The target is the crystal protein ET79 from Bacteroidota, shown here as a sequence that may cover only one of its domains.

Target sequence: MARSVKMTVNNNTGKVLKLRPQEPVHGKFTSGPPATIEASGSWTCTTRTGGSYGPEGTVTYETDGGNTTVEFYYNHPVGSGASSYRVSANPSDSMGYEIKGSFKGHDQNITFELYPIS

The binder is a nanobody, numbered sequentially along its chain rather than by an antibody scheme.

Starting sequence: QVQLVESGGGLVQAGGSLRLSCAASGRTFSINLMGWFRQAPGKERESVAAIFVARGRTHYADSVKGRFTISRDNSKNTVYLQMNSLKPEDTAVYYCAATDDGSVRSPERYDYWGQGTQVTVSS

Predicted starting complex, target first:
Amino acid sequence: MARSVKMTVNNNTGKVLKLRPQEPVHGKFTSGPPATIEASGSWTCTTRTGGSYGPEGTVTYETDGGNTTVEFYYNHPVGSGASSYRVSANPSDSMGYEIKGSFKGHDQNITFELYPIS
Amino acid sequence: QVQLVESGGGLVQAGGSLRLSCAASGRTFSINLMGWFRQAPGKERESVAAIFVARGRTHYADSVKGRFTISRDNSKNTVYLQMNSLKPEDTAVYYCAATDDGSVRSPERYDYWGQGTQVTVSS
């Protein structure tokens, strides 16, 4: 059965995020990650036609002249496997984040909220 | 694998102060973030304050900013919550929590939890 994940980044860090281009591990982008994220940006990954794997991958952005990265991992498997999502910042204390969504169904909408910390 | 033990709760008059402590032991090397959550009867557990292990950067809920201060003693793997100007609405069970994640406010992303300590603020 087909699976899709729309992922939205709400960027409240005050910094512009610049994409490090990547292809999904599984699935395809039907709406690709934007080259930059100022306030908000989104992408959608779906099951490939005839594919056996749901959307999975990592989308990575950088800021601070390349000294800070934030990595968005997503995995929405076919079958009964649970979906999983992760944000990894490096340095790990460069920003805060929250991951929101219902995490249910074949077509999921996930929001990554990013915010500054002091 | 990580054990968290809170102390310092109790009964206090409005306007008073309390200091909570949370001692961490075990395999603490992977912890990125430690913090305090609270839960009043009939309410969801909410983030109060958090501190990042690496450089001691902090985050506070809006309701406690200016009144509460989180700090950490690296030599003892201990986190403190200094609570000043306490109000009756601060009454709750306070939980220490730790995670290798960077999600400050989402309790489901915290791996380790203390037993909780009751704070009661009377008017």

The site comprises target strand residues Arg86, Val87, Gly96 to Lys100, Glu113 and Tyr115, with loop residues Ser92, Asp93, Met95 and Pro116 to Ser118. Initially, the binder's CDR3 hydrogen-bonds along target Tyr97 and Glu98, CDR2 lies against target Asp93, Tyr115, Ile117 and Ser118, and CDR1 reaches target Ser92. All structures and statements about binding come from computation, not measurement. Each design is built on and compared with the working design, the best so far, beginning with the starting sequence.

## Design 1

Arg57Lys in CDR2, with Val104Leu and Arg105Trp in CDR3, is predicted to bind much worse. In the starting design, Arg57 hydrogen-bonds to the backbone of target Asp93, Val104 rests on target Tyr115, and Arg105 forms salt bridges with target Glu98 and Glu113. Tryptophan cannot form those bridges, but the variant has no reliable pose and the cause remains open.

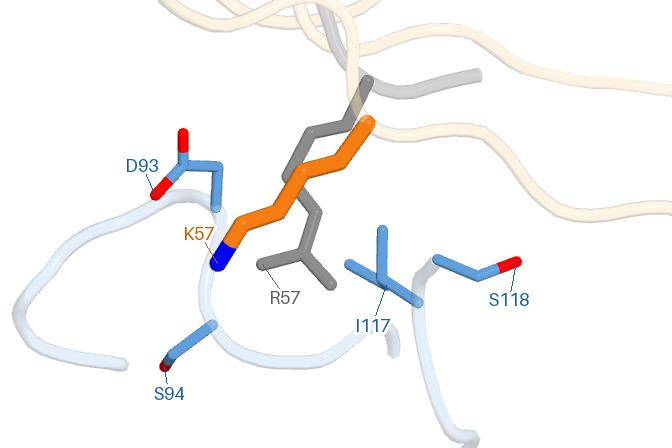
Arg57Lys near target Asp93, Ile117 and Ser118, with the old side chain gray, the new one orange and target residues blue. Only one of the repeated predictions is pictured each time, with dashes for its possible hydrogen bonds; only those that persist from model to model count as bonds in the text.

## Design 2

The calculation strongly disfavors Arg55Met with Gly102Ala and cannot place the variant confidently. Methionine lacks the charge that pairs CDR2 Arg55 with target Asp93. Alanine adds a methyl group where the CDR3 backbone bonds to target Tyr97.

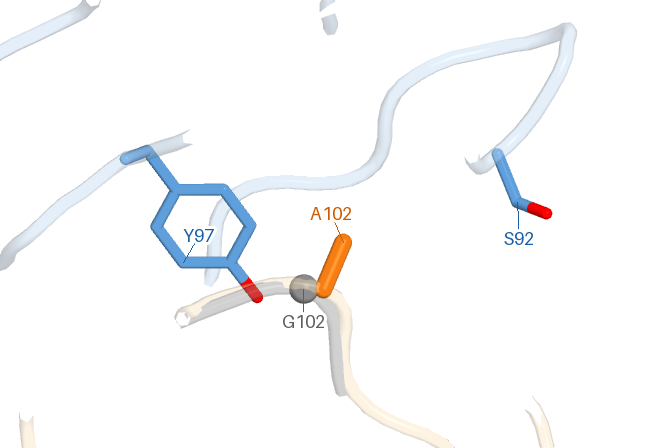
Gly102Ala, overlaid on the earlier pose, near target Ser92 and Tyr97.

## Design 3

Arg105Tyr with Ser106Gly is predicted to bind far worse, with no dependable pose. Both original side chains engage target Glu98, by a salt bridge and a hydrogen bond respectively, so removing them together may loosen the hold on this acid.

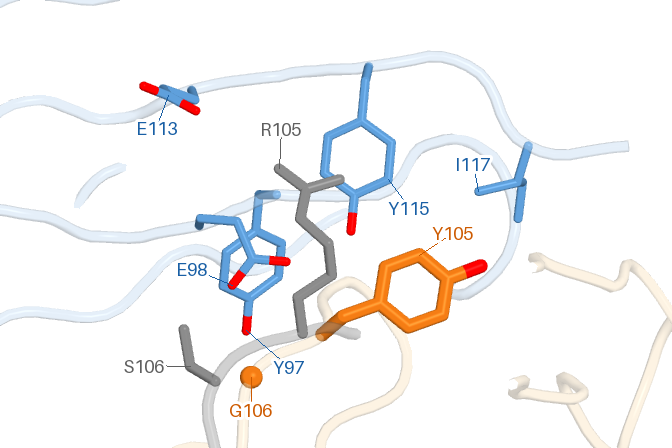
Arg105Tyr and Ser106Gly, overlaid on the earlier pose, near target Glu98, Glu113 and Tyr115.

## Design 4

Thr99Asn, Gly102Met and Val104Leu, all in CDR3, are together strongly disfavored. Binder Thr99 has no steady contact, while Gly102 and Val104 bond through their backbones to target Tyr97 and Glu98. The modelled placement is too uncertain to show how the larger side chains fit.

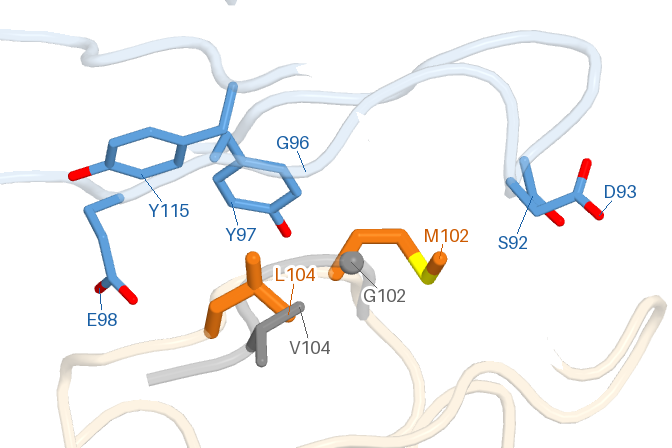
Val104Leu and Gly102Met near target Asp93, Tyr97, Glu98 and Tyr115.

## Design 5

Asp100Lys, Gly102Met and Arg105Trp are predicted to bind far better, and this becomes the working design. Met102 bonds to the backbone of target Tyr97 and adds packing against target Asp93, Met95 and Tyr97. Trp105 gives up both salt bridges but still covers target Glu98 and Tyr115, and now hydrogen-bonds to the latter. Binder position 100 makes no steady contact before or after.

The pose shifts: Asn32 loses its bond to target Ser92, and Arg55 leaves target Asp93 for Ile117 and Ser118. Added nonpolar contact plausibly outweighs the lost charge pairs. However, Trp105 and Met102 each appeared in a disfavored design, so the gain belongs to the combination.

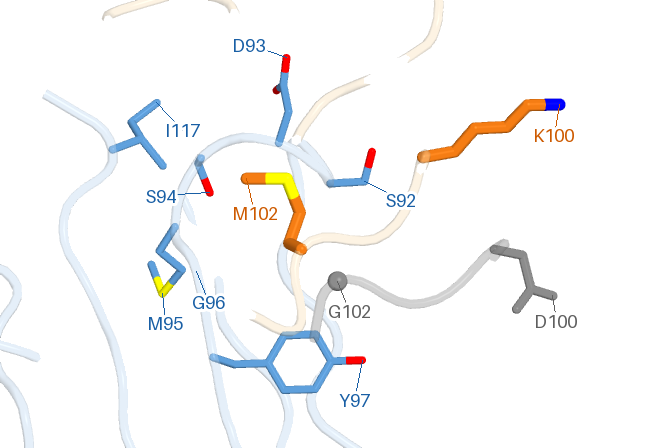
Gly102Met and Asp100Lys near target Asp93, Met95 and Tyr97.

## Design 6

Predicted binding is much worse with Phe52Trp, Arg57Lys and Ser103Gly. Although Trp52 in CDR2 adds contact with target Tyr115, Lys57 keeps only target Ile117, losing Pro116 and Ser118. Gly103 drops serine's hydrogen bond to target Glu98 and only grazes Tyr97. Binder His59 also leaves target Pro116, suggesting a looser grip on the target's tail.

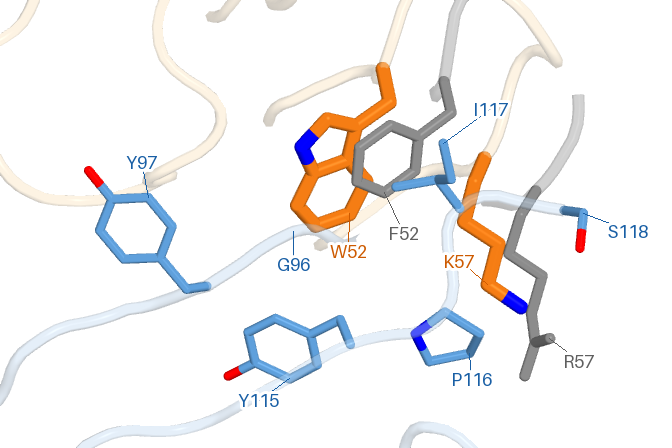
Phe52Trp and Arg57Lys near target Gly96 and Tyr115 to Ser118.

## Design 7

Phe52Ser, Met102Thr and Ser103Tyr are heavily disfavored, and no convincing pose emerges. Phe52 had covered target Gly96 and Ile117, and Met102 had reached target Asp93 and Met95. Shortening both probably sacrifices packing, which leaves the effect of the tyrosine unknown.

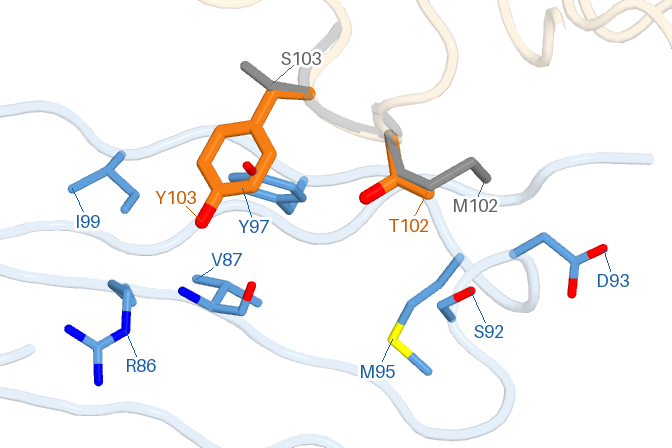
Met102Thr and Ser103Tyr, overlaid on the earlier pose, near target Val87, Met95 and Tyr97.

## Design 8

With Arg57Ser, Asp101Glu and Ser103Glu, the binder is predicted to bind far worse and has no settled placement. Serine is probably too short to span target Pro116 to Ser118 as arginine does. Glu101 lengthens a side chain bonded to target Tyr97, and Glu103 would bring a like charge near target Glu98.

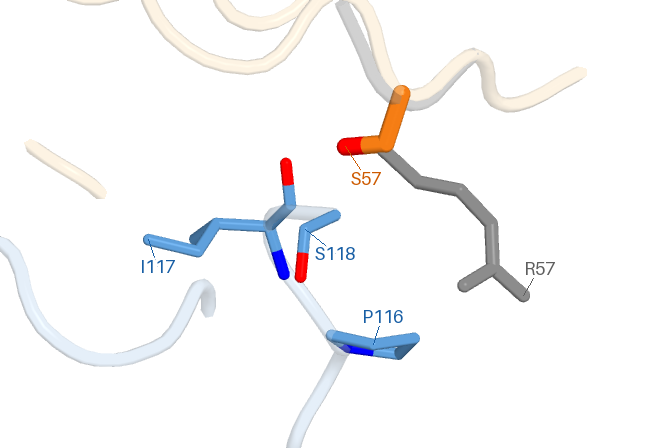
Arg57Ser, overlaid on the earlier pose, near target Pro116, Ile117 and Ser118.

## Design 9

The CDR2 pair Phe52Ser and Arg55Thr is strongly disfavored. Both original residues lie against target Ile117. Small polar replacements would probably leave that hydrophobic side chain exposed, although no trustworthy pose is available to confirm this.

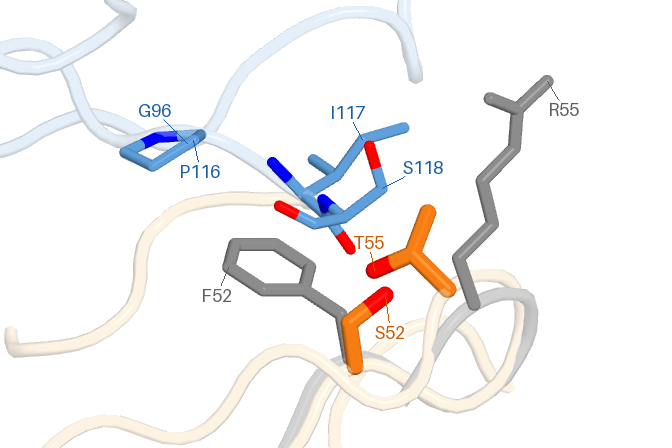
Arg55Thr and Phe52Ser, overlaid on the earlier pose, near target Gly96, Ile117 and Ser118.

## Design 10

Phe52Val, Ser103Ala and Val104Ile are predicted to bind much worse. Val52 still touches target Ile117 but no longer reaches Gly96, and Ala103 cannot hydrogen-bond to target Glu98. Ile104 and Met102 both gain contact with target Gly96, apparently without making up the difference.

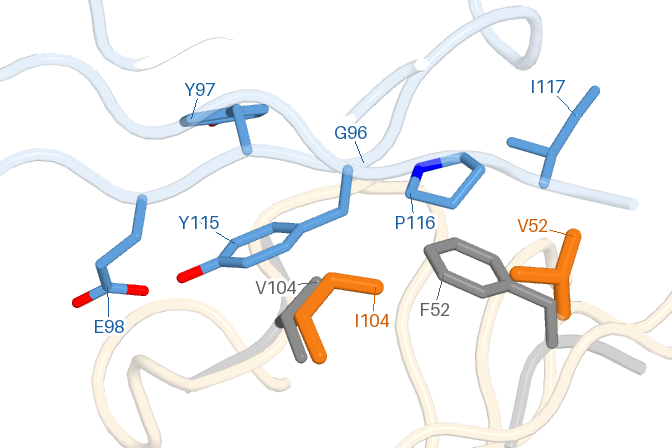
Val104Ile and Phe52Val near target Gly96, Tyr115 and Ile117.

## Design 11

The calculation favors Ala54Lys with Val104Leu, and both are carried forward. Leu104 keeps valine's contacts with target Tyr97 and Tyr115, extends onto Gly96 and adds a backbone bond to Glu98, while binder Ser106 loses one. Position 54 in CDR2 has no steady contact either way, so better filling by leucine is the likelier explanation. Any benefit seems to depend on context, since disfavored designs 1 and 4 also contain Leu104.

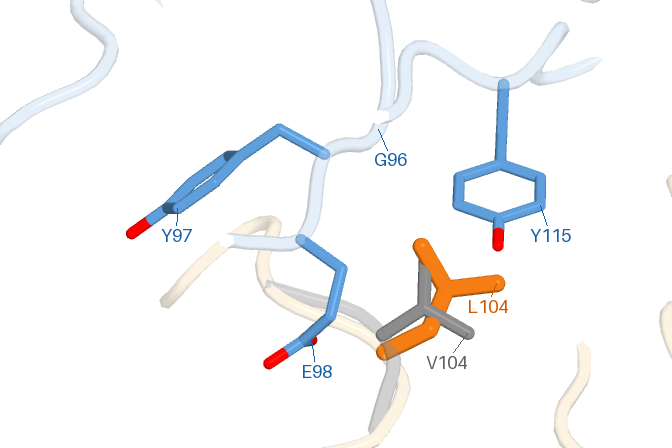
Val104Leu near target Gly96, Tyr97, Glu98 and Tyr115.

## Design 12

Asn32Asp, Arg55Lys and Leu104Lys are predicted to bind far worse, with an unresolved pose. Asp32 would put an acid near target Asp93, which asparagine only brushes. Lys55 alters a contact with target Ile117 and Ser118. Lys104 brings charge where leucine packs against target Gly96 and Tyr115, which is probably costly.

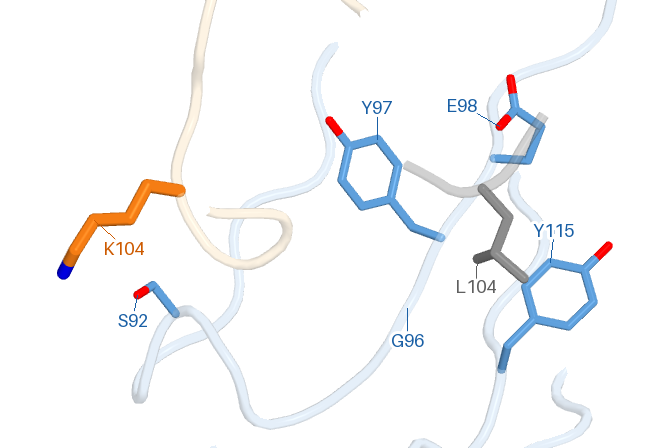
Leu104Lys, overlaid on the earlier pose, near target Gly96, Tyr97 and Tyr115.

## Design 13

Thr58Ala, Asp101Gly and Ser103Tyr are predicted to bind better and enter the working design. Tyr103 trades serine's bond to target Glu98 for one to the backbone of Val87, and its ring lies across target Tyr97, Glu98 and Ile99. Binder Ser106 regains its backbone bond to target Glu98. Gly101 forfeits the hydrogen bond to target Tyr97, and position 58 stays off the interface.

The ring's wider reach probably drives the gain, though it is not tested alone. Unlike in design 7, it is accompanied here by Phe52 and Met102.

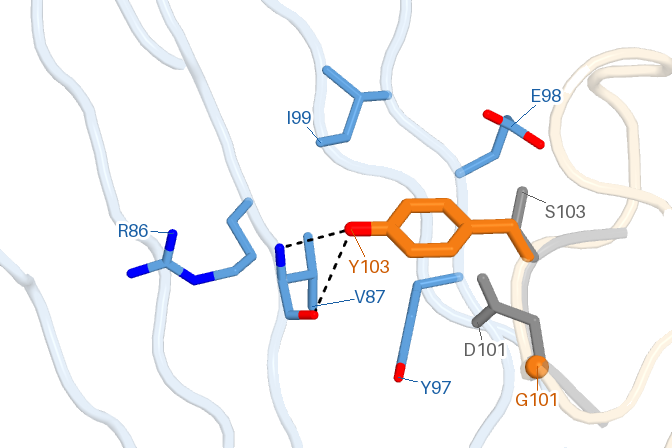
Ser103Tyr and Asp101Gly near target Val87, Tyr97, Glu98 and Ile99.

## Design 14

Arg57Lys with Ser106Val is disfavored. Lys57 still lies along target Pro116 to Ser118 but loses the hydrogen bond to the Ser118 backbone. Val106 keeps its backbone bond to target Glu98 but replaces serine's side-chain bond with simple packing. Either lost bond could account for the decline.

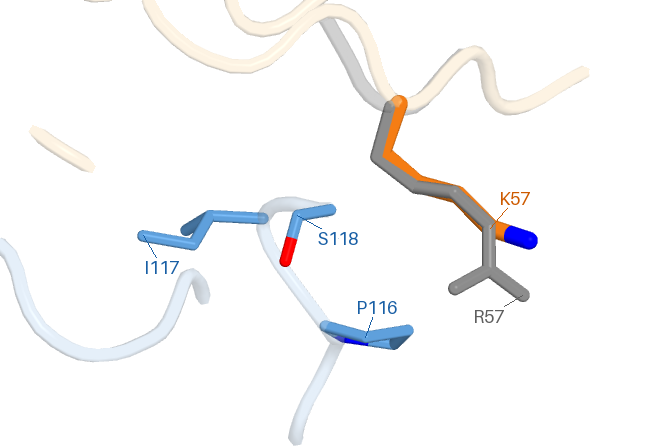
Arg57Lys near target Pro116, Ile117 and Ser118.

## Design 15

The combination of Gly56Arg, Tyr103Glu and Ser106Gly is predicted to bind much worse and yields no credible pose. Arg56 adds bulk where CDR2 just skims target Ile117. The other two mutations replace a well-packed ring with an acid near target Glu98 and remove a hydroxyl bonded to that residue.

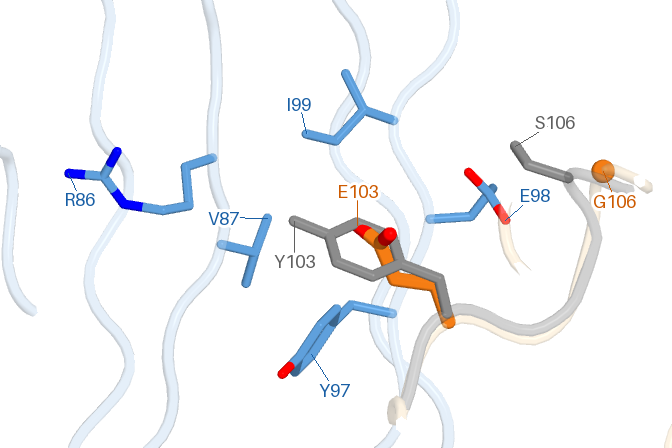
Tyr103Glu and Ser106Gly, overlaid on the earlier pose, near target Val87, Tyr97, Glu98 and Ile99.

## Design 16

Arg55Phe, Leu104Thr and Trp105Asn are strongly disfavored, and the placement is uncertain. Phenylalanine cannot reproduce arginine's hydrogen bond to target Ser118. Threonine and asparagine are smaller and more polar than the residues they replace, so they would probably cover target Tyr115 less well.

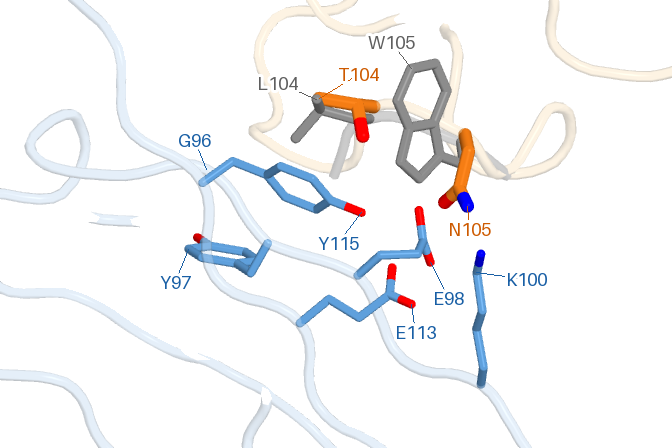
Leu104Thr and Trp105Asn, overlaid on the earlier pose, near target Tyr97, Glu98 and Tyr115.

## Design 17

For Met102Asn with Tyr103Ser, predicted binding is far worse. Asn102 gains hydrogen bonds to the backbones of target Ser92 and Met95 but loses packing against Asp93 and Gly96. Ser103 bonds to target Glu98 again while giving up Val87 and Ile99. The new polar contacts appear to be poor compensation for the lost surface.

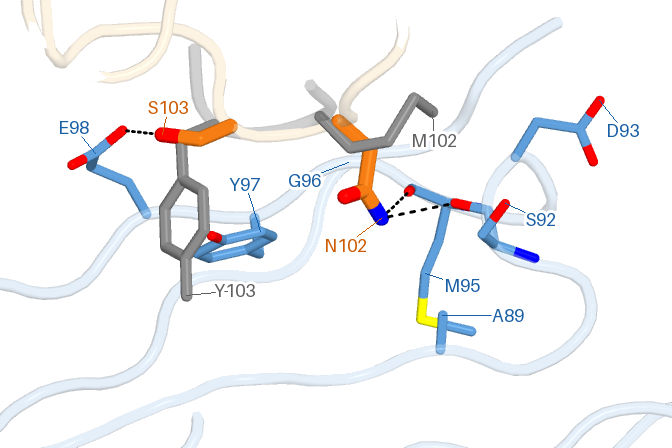
Met102Asn and Tyr103Ser near target Ser92, Met95, Tyr97 and Glu98.

## Design 18

The calculation strongly disfavors Asn32Gly, Arg55Ser and Trp105Tyr, finding no reliable pose. Asn32 has no steady contact by this stage. Ser55 probably falls short of target Ile117 and Ser118, and tyrosine offers less ring surface than tryptophan to target Glu98 and Tyr115.

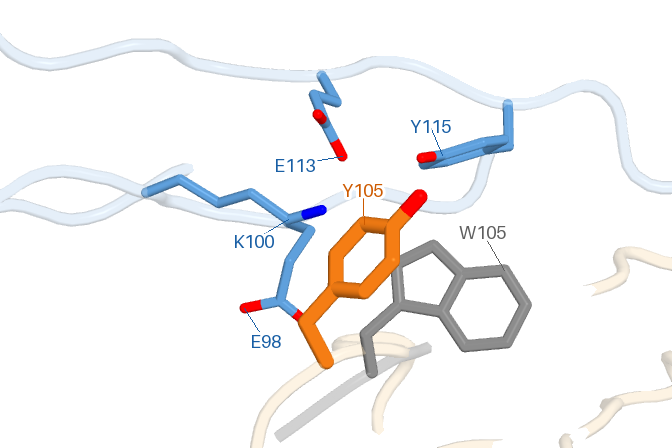
Trp105Tyr, overlaid on the earlier pose, near target Glu98, Glu113 and Tyr115.

## Resulting design and target preferences

Design 13 is the best overall and is predicted to bind far better than the start, with a confidently modelled interface. It carries Ala54Lys, Thr58Ala, Asp100Lys, Asp101Gly, Gly102Met, Ser103Tyr, Val104Leu and Arg105Trp.

Final sequence: QVQLVESGGGLVQAGGSLRLSCAASGRTFSINLMGWFRQAPGKERESVAAIFVKRGRAHYADSVKGRFTISRDNSKNTVYLQMNSLKPEDTAVYYCAATKGMYLWSPERYDYWGQGTQVTVSS

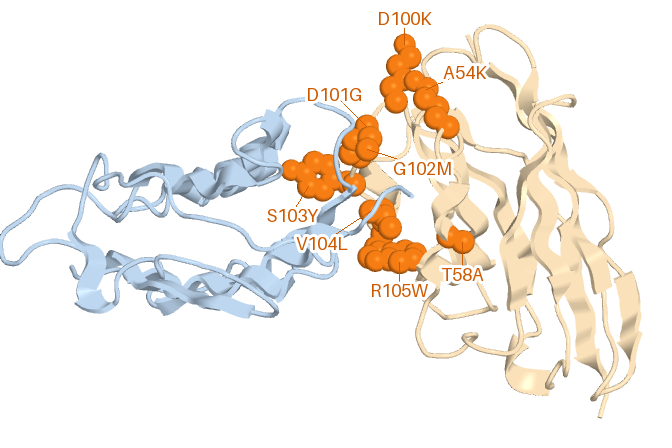
The whole final complex, with the target pale blue, the binder pale orange and side chains that differ from the start as orange spheres.

The predictions favor a CDR3 that bonds through its backbone to target Tyr97 and Glu98 and covers the surrounding surface with large, uncharged side chains. Binder position 102 suits a long, flexible methionine over target Asp93, Gly96 and Tyr97. Position 103 suits a tyrosine reaching target Val87 and Ile99. Leucine at 104 and tryptophan at 105 cover target Tyr115, while serine at 106 supplies a hydroxyl for target Glu98.

In CDR2, the favored designs keep Phe52 over target Gly96 and Ile117, long hydrogen-bonding arginines at 55 and 57 along the target's tail, and His59 against target Tyr115 and Pro116. Binder positions 54, 58, 100 and 101 make no steady contact in the final model, so their contributions are unclear.

Because every design combines mutations, these preferences are inferences. The calculations argue against shrinking the packing residues, replacing either CDR2 arginine even with lysine, removing the hydroxyl at 106, and placing an acid at 103 or a charge at 104.